Computed effects of sequence edits on a 69-residue minibinder for a Knr4/Smi1-like domain-containing protein

The target was the Knr4/Smi1-like domain-containing protein from *Bremerella volcania*; the sequence used may be a single domain of it. The binder was a 69-residue minibinder.

Target sequence: MIDWDGFLARLKSHPSHGHRILPPCSPSTKSAIEQQLGPLPEDISQMVDRFSGAELFVDFATIFRLTDDPPLPPLEWAVEWCIDAMTTKWRVAGTGREQDWALAMTNYGGLILLDSQGLVKEWDTGQATWLNKDISLQDWLDGIMTEGESLMEDS

Starting binder sequence: METPEEQSRRLIAEVAEKLRAGGFPDADPLVAQIRGQEDEIVAKAARTDDDEHRYRVLVKARNHVLAFR

Modelled complex:
């Protein structure tokens, strides 16, 4: 189980690191998405109760909003970076993807998926191949924090 | 005459529209146009905060086009 409250506290304690955290999702919106796509994985469900969408370390990693409600302007939140839309497109794009959830994208084009077992897979959109498979969501978050903090030391 | 900022807004709106419509069956021209806008920003001697924001949005749009081509 991810400690999302601790994660948020860590991000907020470093405002110079360029994090943007968007408001939590309403229960009714969450319910509507679950009716559309199936029950959210527990970690995603608890995430969106606390925040729905985040940009981490300026633009290094983007955690998707659950859905585009309220709508955001394209230049503020480039295109529809939402779990509902990205998951829908991912699931129809290939065999064996029917239980995957699209969670995030890195600025180098890594699409972050959660599988039916709650494990992370990373798809390289540029090369159309897998970068990482079967790591925990906590390990992925820890990696993003480590790499992102390193990037901020170079600015 | 369209400014670089107006060109970027038009490209971003096109990406959003095509993503809603199911993807990018002919992605190459769109990727080339987005990269052209990225290159315009990179070539500036001094970039404003608006330029940096525009660059980040263009990179994200290109990644979405590549993901769903």
């Amino acid at each position: 189980m991810i400690d999302w409250d601790g994660f948020l506290a860590r991000l907020k304690s470093h405002p110079s690191h360029g994090h943007r955290i968007l408001p939590p999702c309403s229960p009714s919106t969450k319910s509507a998405i679950e009716q559309q796509l199936g029950p959210l994985p527990e970690d995603i469900s608890q995430m969106v109760d606390r925040f729905s969408g985040a940009e981490l370390f300026v633009d290094f990693a983007t955690i998707f909003r659950l859905t585009d409600d309220p709508p955001l302007p394209p230049l503020e939140w480039a295109v529809e970076w939402c779990i509902d839309a990205m998951t829908t497109k991912w699931r129809v794009a290939g065999t064996g993807r029917e239980q995957d959830w699209a969670l995030a994208m890195t600025n180098y084009g890594g699409l972050i998926l959660l599988d039916s077992q709650g494990l992370v897979k990373e798809w390289d959109t540029g090369q159309a191949t897998w970068l990482n498979k079967d790591i925990s969501l906590q390990d992925w978050l820890d990696g993003i924090m480590t790499e992102g903090e390193s990037l901020m030391e170079d600015s | 005459m369209e400014t670089p900022e107006e060109q970027s807004r038009r490209l971003i709106a096109e990406v959003a529209e095509k993503l809603r419509a199911g993807g990018f069956p002919d992605a190459d021209p769109l990727v080339a146009q987005i990269r052209g806008q990225e290159d315009e920003i990179v070539a500036k001697a001094a970039r404003t905060d608006d330029d940096e924001h525009r660059y980040r949005v263009l990179v994200k749009a290109r990644n979405h086009v590549l993901a769903f081509r």

All structures and outcomes reported here were computed; no binding was measured, and whether any design binds is unknown.

The site combined apolar and charged features. Target loops supplied Leu75 and Trp81, a helix supplied Met86 and Lys89, and strands supplied Glu55, Met105 and Gly109. Thr125 and Gly126 lay in another loop. The starting binder met this surface with helices 1 and 3. From helix 1, Arg9 and Ile12 packed against target Leu75, and Leu19 lay against target Lys89. From helix 3, Lys60 formed a salt bridge with target Glu55, while His64 and Phe68 covered target Met86. At the binder's C-terminus, the Arg69 side chain hydrogen-bonded to the backbone of target Gly126. Each variant below was compared with the reference, meaning the best design up to that point.

1. Ala67Met and Arg69Lys were introduced together near the end of the binder. The predicted effect was negative, and the reference was kept. In the reference, Ala67 in helix 3 packed on target Thr125, and the Arg69 side chain hydrogen-bonded to the backbone of target Gly126. The variant was not placed reliably by the model, so its replacement contacts could not be read. Lys69 preserved the positive charge but not the arginine head group, and Met67 was much bulkier than alanine; either change may have disturbed this edge.

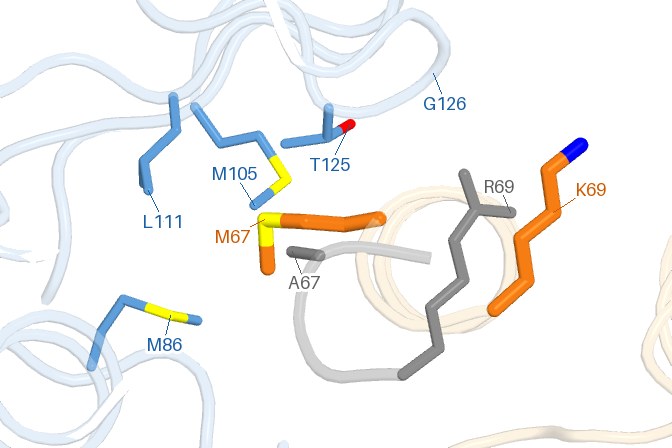
Close-up of Ala67Met and Arg69Lys near target Met86, Met105, Leu111, Thr125 and Gly126, with the old side chains in gray, the new ones in orange and the target residues in blue. Dashes in these pictures mark polar contacts in a single prediction; some don't hold up in repeat predictions, and the text doesn't count them.

2. Arg56Lys was combined with Ala67Gln, both in helix 3. The variant was predicted to be strongly damaging, so neither edit was carried forward. Arg56 had packed on target Val58 and Asp59, and Ala67 on target Thr125. No dependable pose was available for the variant. Because Lys56 retained the positive charge, loss of charge could not account for the result. The larger, polar Gln67 may have fitted poorly where a small alanine had been, but the two edits were not separated.

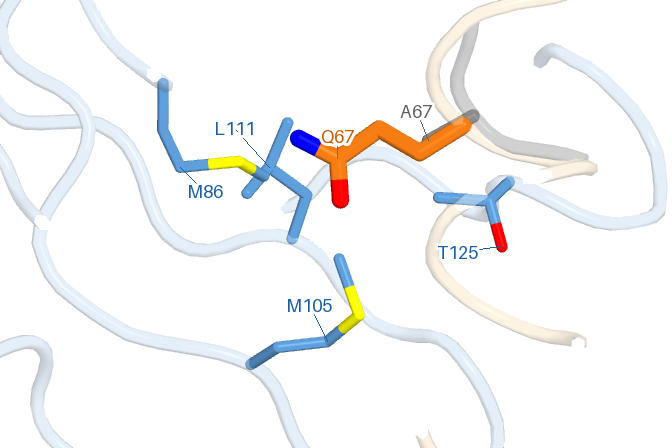
Close-up of Ala67Gln, with the variant laid onto the earlier design's pose, near target Met86, Met105, Leu111 and Thr125.

3. Ile12Leu, Arg56Asn and His64Ile were made together. Predicted affinity increased, and all three edits entered the reference. Leu12 in helix 1 touched target Pro74 as well as Leu75, whereas Ile12 had packed on Leu75 alone. Asn56 kept contact with target Asp59 but lost Val58. At position 64, histidine had hydrogen-bonded to target Trp81 and packed on Trp81 and Met86; isoleucine packed instead on Glu80, Met86 and Met105. A backbone hydrogen bond to target Lys89 also passed from Leu19 to Gly22. An apolar side chain plausibly suited the two methionines better than histidine did, although the gain belonged to the set.

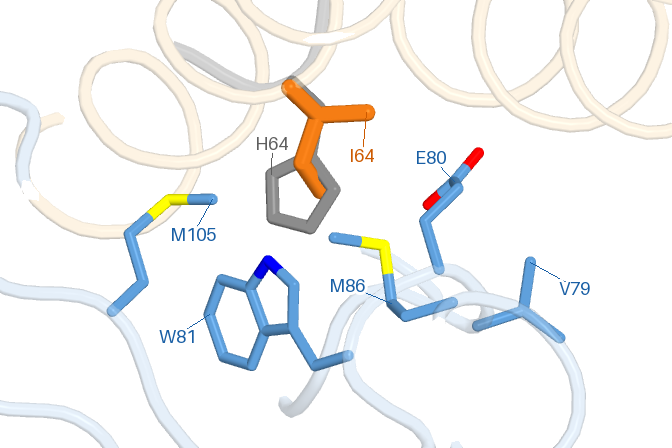
Close-up of His64Ile near target Val79, Glu80, Trp81, Met86 and Met105.

4. Asn63Tyr was tested alone in helix 3. It was predicted to stabilize the complex, and Tyr63 was carried forward. Asn63 had packed only on target Gly109 in the reference. Tyr63 still covered that glycine and added contacts with target Met105 and Tyr108. The larger aromatic side chain probably buried more of this surface than the small, polar asparagine had.

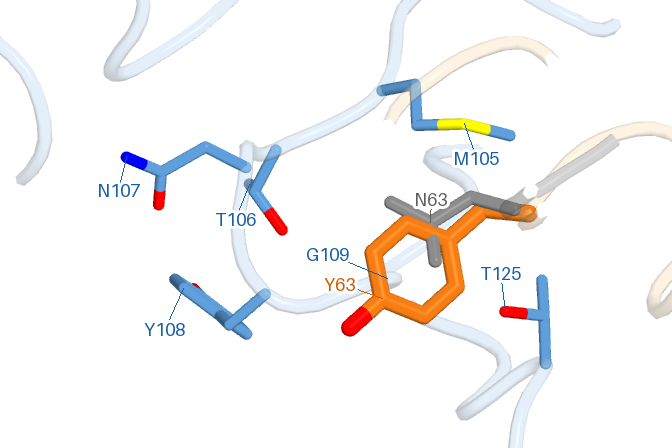
Close-up of Asn63Tyr near target Met105, Thr106, Asn107, Tyr108, Gly109 and Thr125.

5. Glu52Asp, Phe68Ile and Arg69Tyr formed the next variant. It was predicted to destabilize the complex strongly, and the reference stood. Glu52 had made only a marginal contact with target Val58. Phe68 had packed on target Met86, Lys89 and Trp90, and the Arg69 side chain had hydrogen-bonded to the backbone of target Thr125 and Gly126. The variant's pose was too uncertain to show what replaced them. Losing the aromatic ring at 68 and the charged side chain at 69 probably weakened this end of the interface, though their shares could not be told apart.

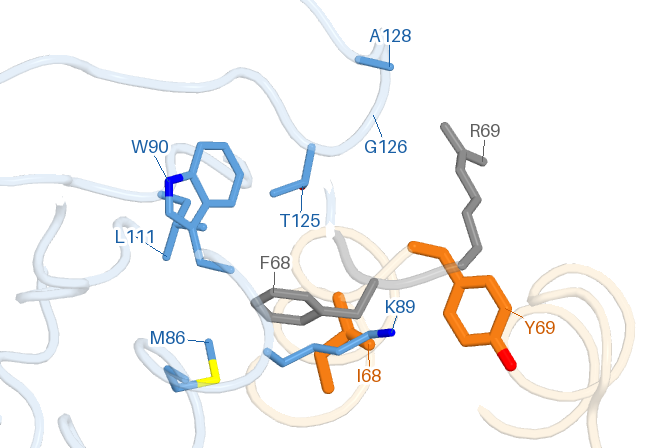
Close-up of Phe68Ile and Arg69Tyr, with the variant laid onto the earlier design's pose, near target Met86, Lys89, Trp90, Leu111, Thr125, Gly126 and Ala128.

6. Leu11Ile, Leu19Ile and Gly22Leu changed helix 1 and the loop after it. Predicted affinity decreased sharply, and none of the edits was kept. Residue 11 had no lasting target contact before or after. Leu19 had packed on target Lys89, while Ile19 packed on Glu80 and Ala85. Gly22 had given a backbone hydrogen bond to Lys89; Leu22 only brushed that residue. The Arg69 hydrogen bond to the backbone of target Gly126 also disappeared. Weaker engagement of Lys89 was a likely contributor.

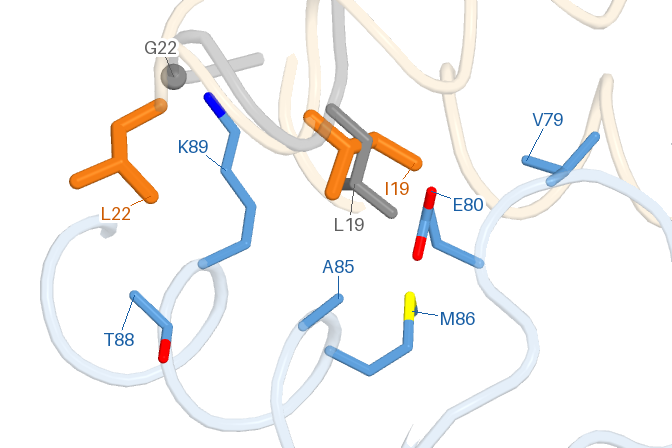
Close-up of Leu19Ile and Gly22Leu near target Val79, Glu80, Ala85, Met86, Thr88 and Lys89.

7. Leu12Phe was paired with Asn56Lys. The predicted effect was negative, and the reference remained unchanged. Phe12 packed on target Leu75, just as Leu12 had. Lys56 kept its packing on target Asp59 and gained a salt bridge with Glu55. Elsewhere, His53 gained contact with Leu75 while Arg54 lost it. These contacts did not explain the decline, since position 56 appeared to improve. The bulkier Phe12 was a possible cause, but it was not isolated.

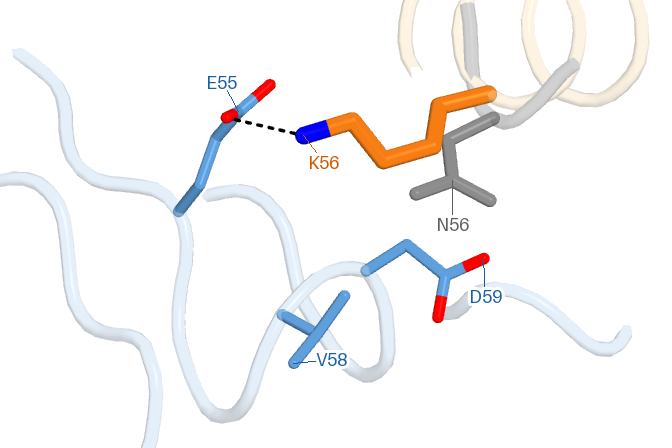
Close-up of Asn56Lys near target Glu55, Val58 and Asp59.

8. Ala16Met, Tyr63Leu and Leu66Ile were combined. The variant was predicted to be tolerated, with essentially no net change, and the reference was retained. Met16 packed on target Val79 and Trp81, where Ala16 had packed on Glu80. Leu63 touched target Asn107 and Gly109 but gave up Met105 and Tyr108. Ile66 made only glancing contact with target Thr125, on which Leu66 had packed. Glu5, Ser8 and Arg9 gained packing on target Trp77, while Arg9 and Arg54 lost Leu75 and Arg69 lost its hydrogen bond to the Gly126 backbone. Gains and losses may simply have offset each other.

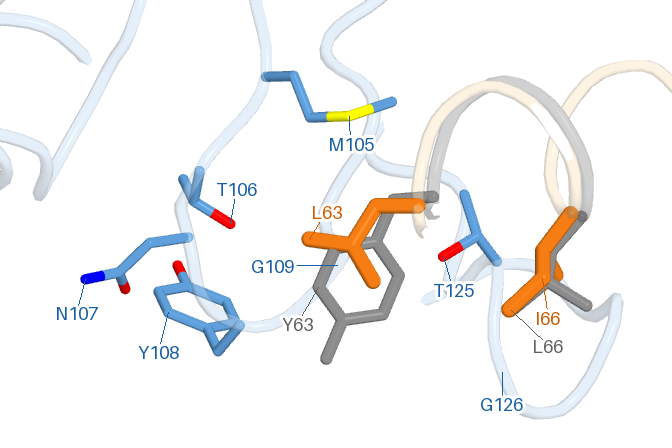
Close-up of Tyr63Leu and Leu66Ile near target Met105, Thr106, Asn107, Tyr108, Gly109, Thr125 and Gly126.

9. Val15Ile and Gly22Pro were made together. The pair was predicted to be advantageous, and both edits joined the reference. Val15 in helix 1 had lacked a lasting target contact; Ile15 packed on target Trp81. Pro22 no longer gave the backbone hydrogen bond to target Lys89, but the backbones of Ala21 and Gly23 now did. Arg54 lost its packing on Leu75. The extra apolar reach of Ile15 and the two backbone hydrogen bonds could each have helped.

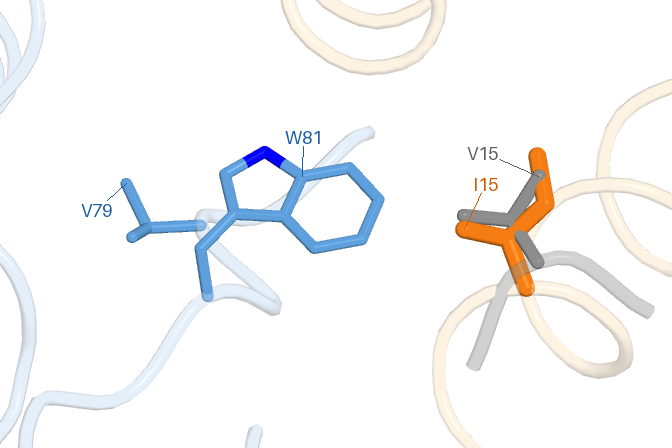
Close-up of Val15Ile near target Val79 and Trp81.

10. Arg47Pro was a single edit in a binder loop. It was predicted to be neutral, and Arg47 stayed in the reference. Neither side chain had a lasting contact with the target. With the position away from the interface, a small effect was unsurprising.

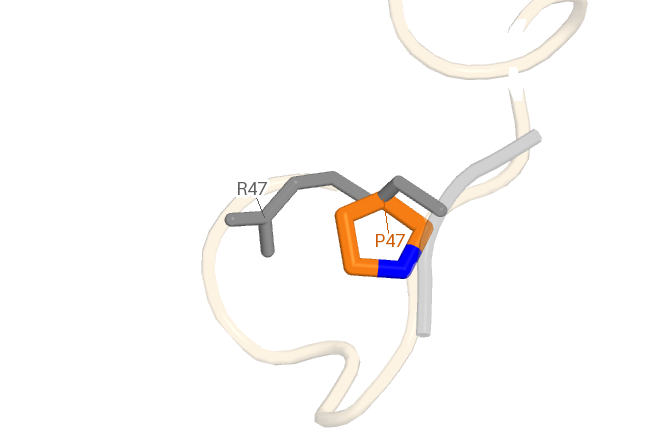
Close-up of Arg47Pro, where no target residue is close enough to be drawn.

11. Ser8Trp and Leu19Trp placed two large aromatic residues in helix 1. The variant was predicted to be severely damaging, and the reference was unaltered. Trp8 only grazed target Leu75. Leu19 had packed on target Trp81 and Met86; Trp19 kept Met86, lost Trp81 and reached Glu80, Ala85 and Lys89, with its backbone hydrogen-bonded to Lys89. The Ala21 backbone hydrogen bond to Lys89 was lost. Contact at position 19 had broadened, so the contacts alone did not explain the result; the size of Trp19 may have been unfavorable.

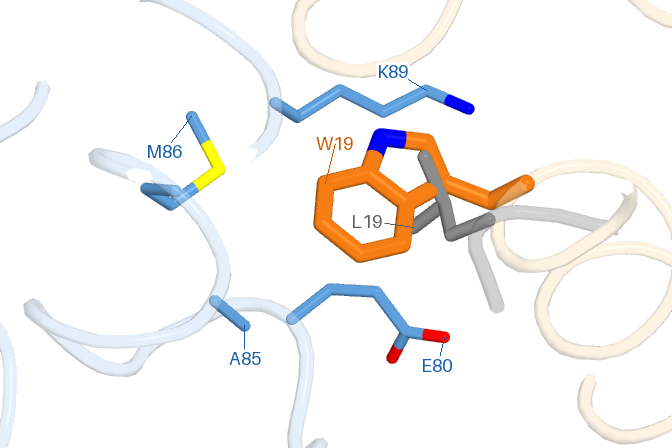
Close-up of Leu19Trp, with the old binder laid onto the new pose, near target Glu80, Ala85, Met86 and Lys89.

12. Phe24Glu was tested alone in the loop after helix 1. Predicted affinity was practically unchanged, and Phe24 was kept. Phe24 had touched target Lys89 only lightly, and Glu24 had no lasting contact. So little was lost that a flat outcome was reasonable.

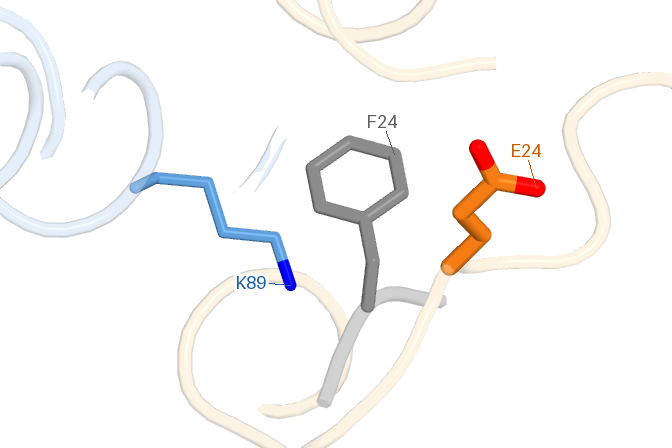
Close-up of Phe24Glu near target Lys89.

13. Ser8Asp, Leu19Ile and Asp50Arg were introduced together. Predicted affinity fell heavily, and none of the three was adopted. Positions 8 and 50 had no lasting target contact in either design. Ile19 packed on target Glu80 instead of Trp81 and Met86, although its backbone hydrogen-bonded to Lys89. The backbone hydrogen bonds from Ala21 and Gly23 to Lys89 vanished, while Arg20 gained packing on Val79. The loss of apolar partners at position 19 probably contributed.

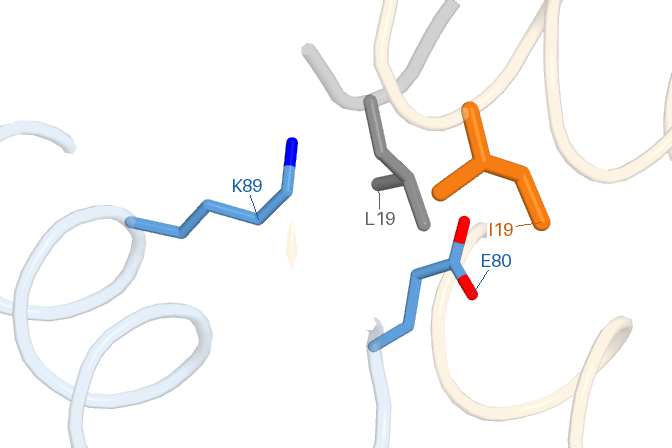
Close-up of Leu19Ile, with the old binder laid onto the new pose, near target Glu80 and Lys89.

14. Glu5Leu, Leu19Arg and Gly23Ser made up this variant. The predicted effect was strongly negative, and the reference did not change. Glu5 had lacked a lasting contact, Leu19 had packed on target Trp81 and Met86, and the Gly23 backbone had hydrogen-bonded to Lys89. The model gave no trustworthy placement for the variant. A positive charge at position 19, near target Lys89 and in place of an apolar side chain, was a plausible liability.

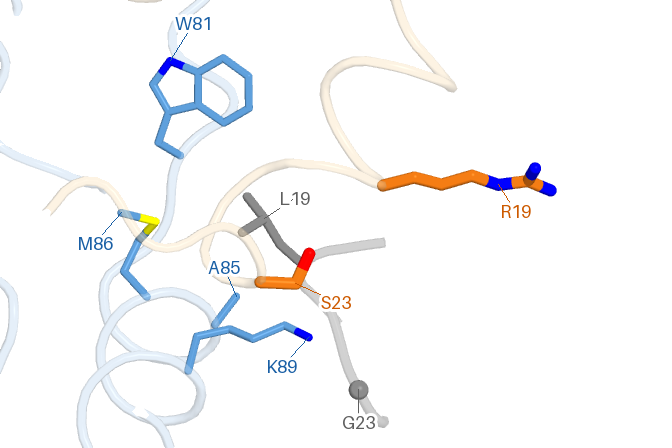
Close-up of Leu19Arg and Gly23Ser, with the variant laid onto the earlier design's pose, near target Trp81, Ala85, Met86 and Lys89.

15. Glu5Leu was next paired with Leu19Val. The pair was predicted to destabilize the complex, and the reference was kept. Leu5 gained packing on target Leu75. Val19, however, touched only target Ala85, where Leu19 had covered Trp81 and Met86. The smaller valine probably filled this space less well, and the gain at position 5 evidently did not compensate.

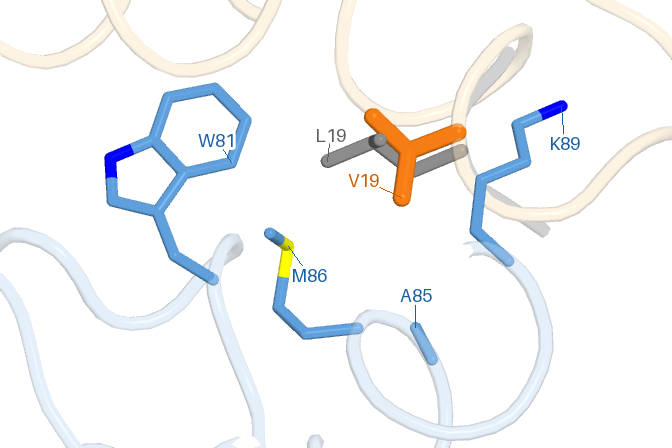
Close-up of Leu19Val near target Trp81, Ala85, Met86 and Lys89.

16. Ser8Asp, Gly36Ala and Asp50Arg were combined. The variant was predicted to be highly damaging, and all three edits were left out of the reference. Asp8 made slight contact with target Leu75, where Ser8 had made none that lasted. Residues 36 and 50 stayed clear of the target in both designs. A charged side chain beside an apolar leucine was a questionable match, but the contacts did not account for so large an effect.

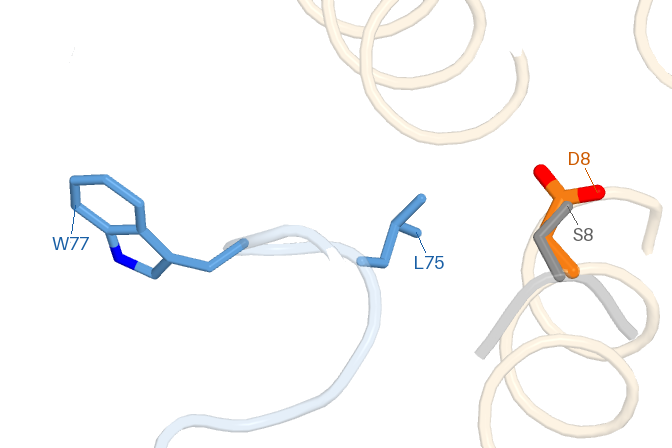
Close-up of Ser8Asp near target Leu75 and Trp77.

17. Asp50Arg and Asn56Lys were made together in helix 3. Predicted affinity increased, and both edits were carried forward. Arg50 lightly touched target Leu75, which Asp50 had not. Lys56 packed on target Asp59, as Asn56 had, but brought a positive charge. Arg54 gained packing on Leu75, and Ile64 gained target Phe64. Replacing neutral asparagine with lysine beside an acidic residue probably helped, though Asp50Arg could have shared in the gain.

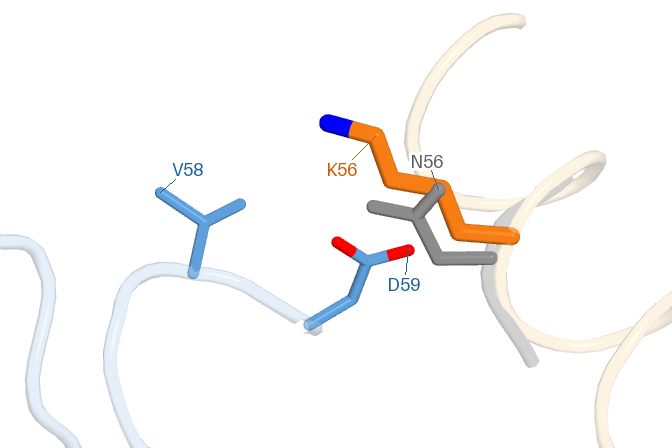
Close-up of Asn56Lys near target Val58 and Asp59.

18. Gly23Tyr, Ile64Tyr and Phe68Tyr added three tyrosines. They were predicted to be very damaging as a set, and the reference was retained. Tyr23 lost the backbone hydrogen bond to target Lys89. Tyr64 kept target Trp81 and Met86 and gained Glu80, but lost Phe64 and Met105; Tyr68 kept Met86 and Lys89 but lost Trp90. Ile15 and Leu19 no longer packed on Trp81, and the Arg20 salt bridge with Asp84 was gone. The added polarity at positions 64 and 68 may have suited their apolar partners poorly.

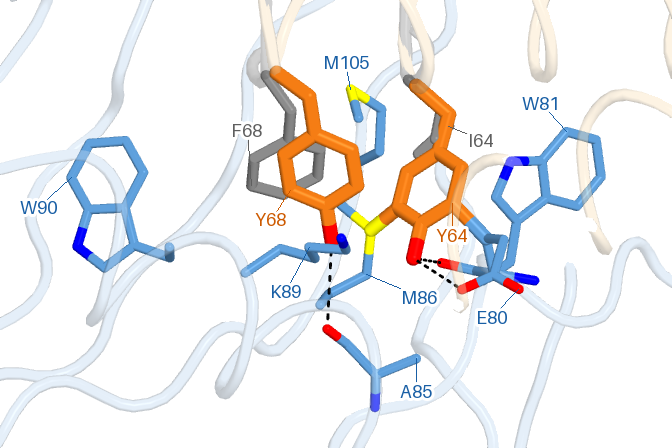
Close-up of Ile64Tyr and Phe68Tyr near target Glu80, Trp81, Ala85, Met86, Lys89, Trp90 and Met105.

19. Ala61Phe and Ile64Met altered neighboring parts of helix 3. The variant was predicted to destabilize the complex strongly, and neither edit was kept. Ala61 had packed on target Trp81; Phe61 packed on Ala78 and Glu80. Met64 kept Trp81 and Met86 and gained Glu80, but lost Phe64 and Met105. Ile15 and Leu19 lost Trp81, and Arg20 exchanged its salt bridge with Asp84 for one with Glu80. His53 gained Glu76 and Lys60 gained Trp81. The much larger Phe61 may have disrupted packing around Trp81, but Ile64Met was not separated from it.

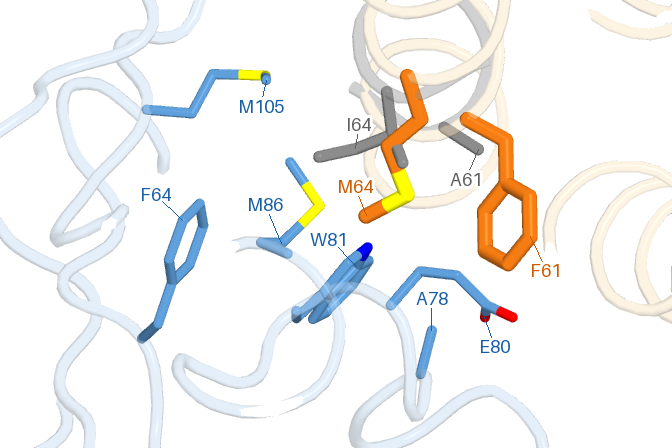
Close-up of Ile64Met and Ala61Phe near target Phe64, Ala78, Glu80, Trp81, Met86 and Met105.

The best design overall was the one from paragraph 17. It differed from the start by Ile12Leu, Val15Ile, Gly22Pro, Asp50Arg, Arg56Lys, Asn63Tyr and His64Ile, and its predicted improvement over the start was large.

Final binder sequence: METPEEQSRRLLAEIAEKLRAPGFPDADPLVAQIRGQEDEIVAKAARTDRDEHRYKVLVKARYIVLAFR

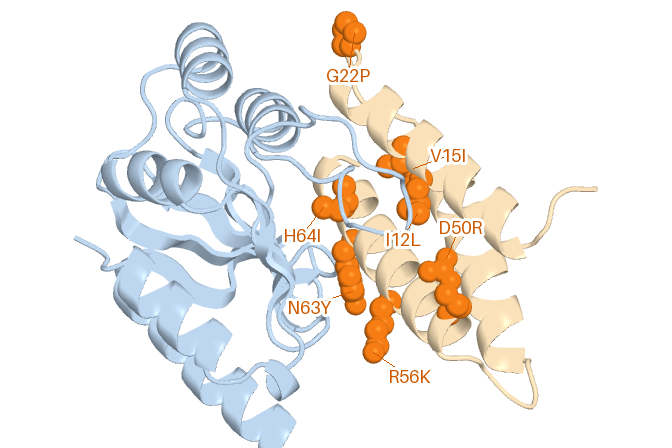
The whole final complex, with the target in pale blue, the binder in pale orange and the side chains that differ from the start shown as orange spheres.

What the predictions favored for this target was an apolar core bordered by selected charges. Around target Trp81 and Met86, they favored leucine at binder position 19 and isoleucine at 64. Isoleucine, valine, tryptophan and arginine at 19 all appeared in losing variants, as did tyrosine and methionine at 64, though always alongside other edits. Isoleucine at 15 and leucine at 12 fitted the same apolar surface, and alanine at 61 kept the space near Trp81 small.

Tyrosine at 63 had the clearest support, because Asn63Tyr was tested alone; it covered target Met105, Tyr108 and Gly109. Phenylalanine at 68 suited Met86, Lys89 and Trp90. At the C-terminal edge, small Ala67 and hydrogen-bonding Arg69 were favored, with less certainty about each separately.

For polar contacts, the final model paired Lys60 with target Glu55 and Arg20 with Asp84, and placed Lys56 beside Asp59. Lysine at 56 appeared in both losing and winning combinations, so its value seemed to depend on its companions. Backbone hydrogen bonds from the loop at 21 and 23 to target Lys89 also seemed worth preserving.

The predictions advised against bulk at 61 and 67, and against replacing Leu19. Aspartate at 8 also warranted caution, having appeared only in strongly losing combinations. Positions 24 and 47 tolerated the single edits tested. More contact was not reliably better: Trp19 touched more of the target, yet its variant was predicted to be much worse.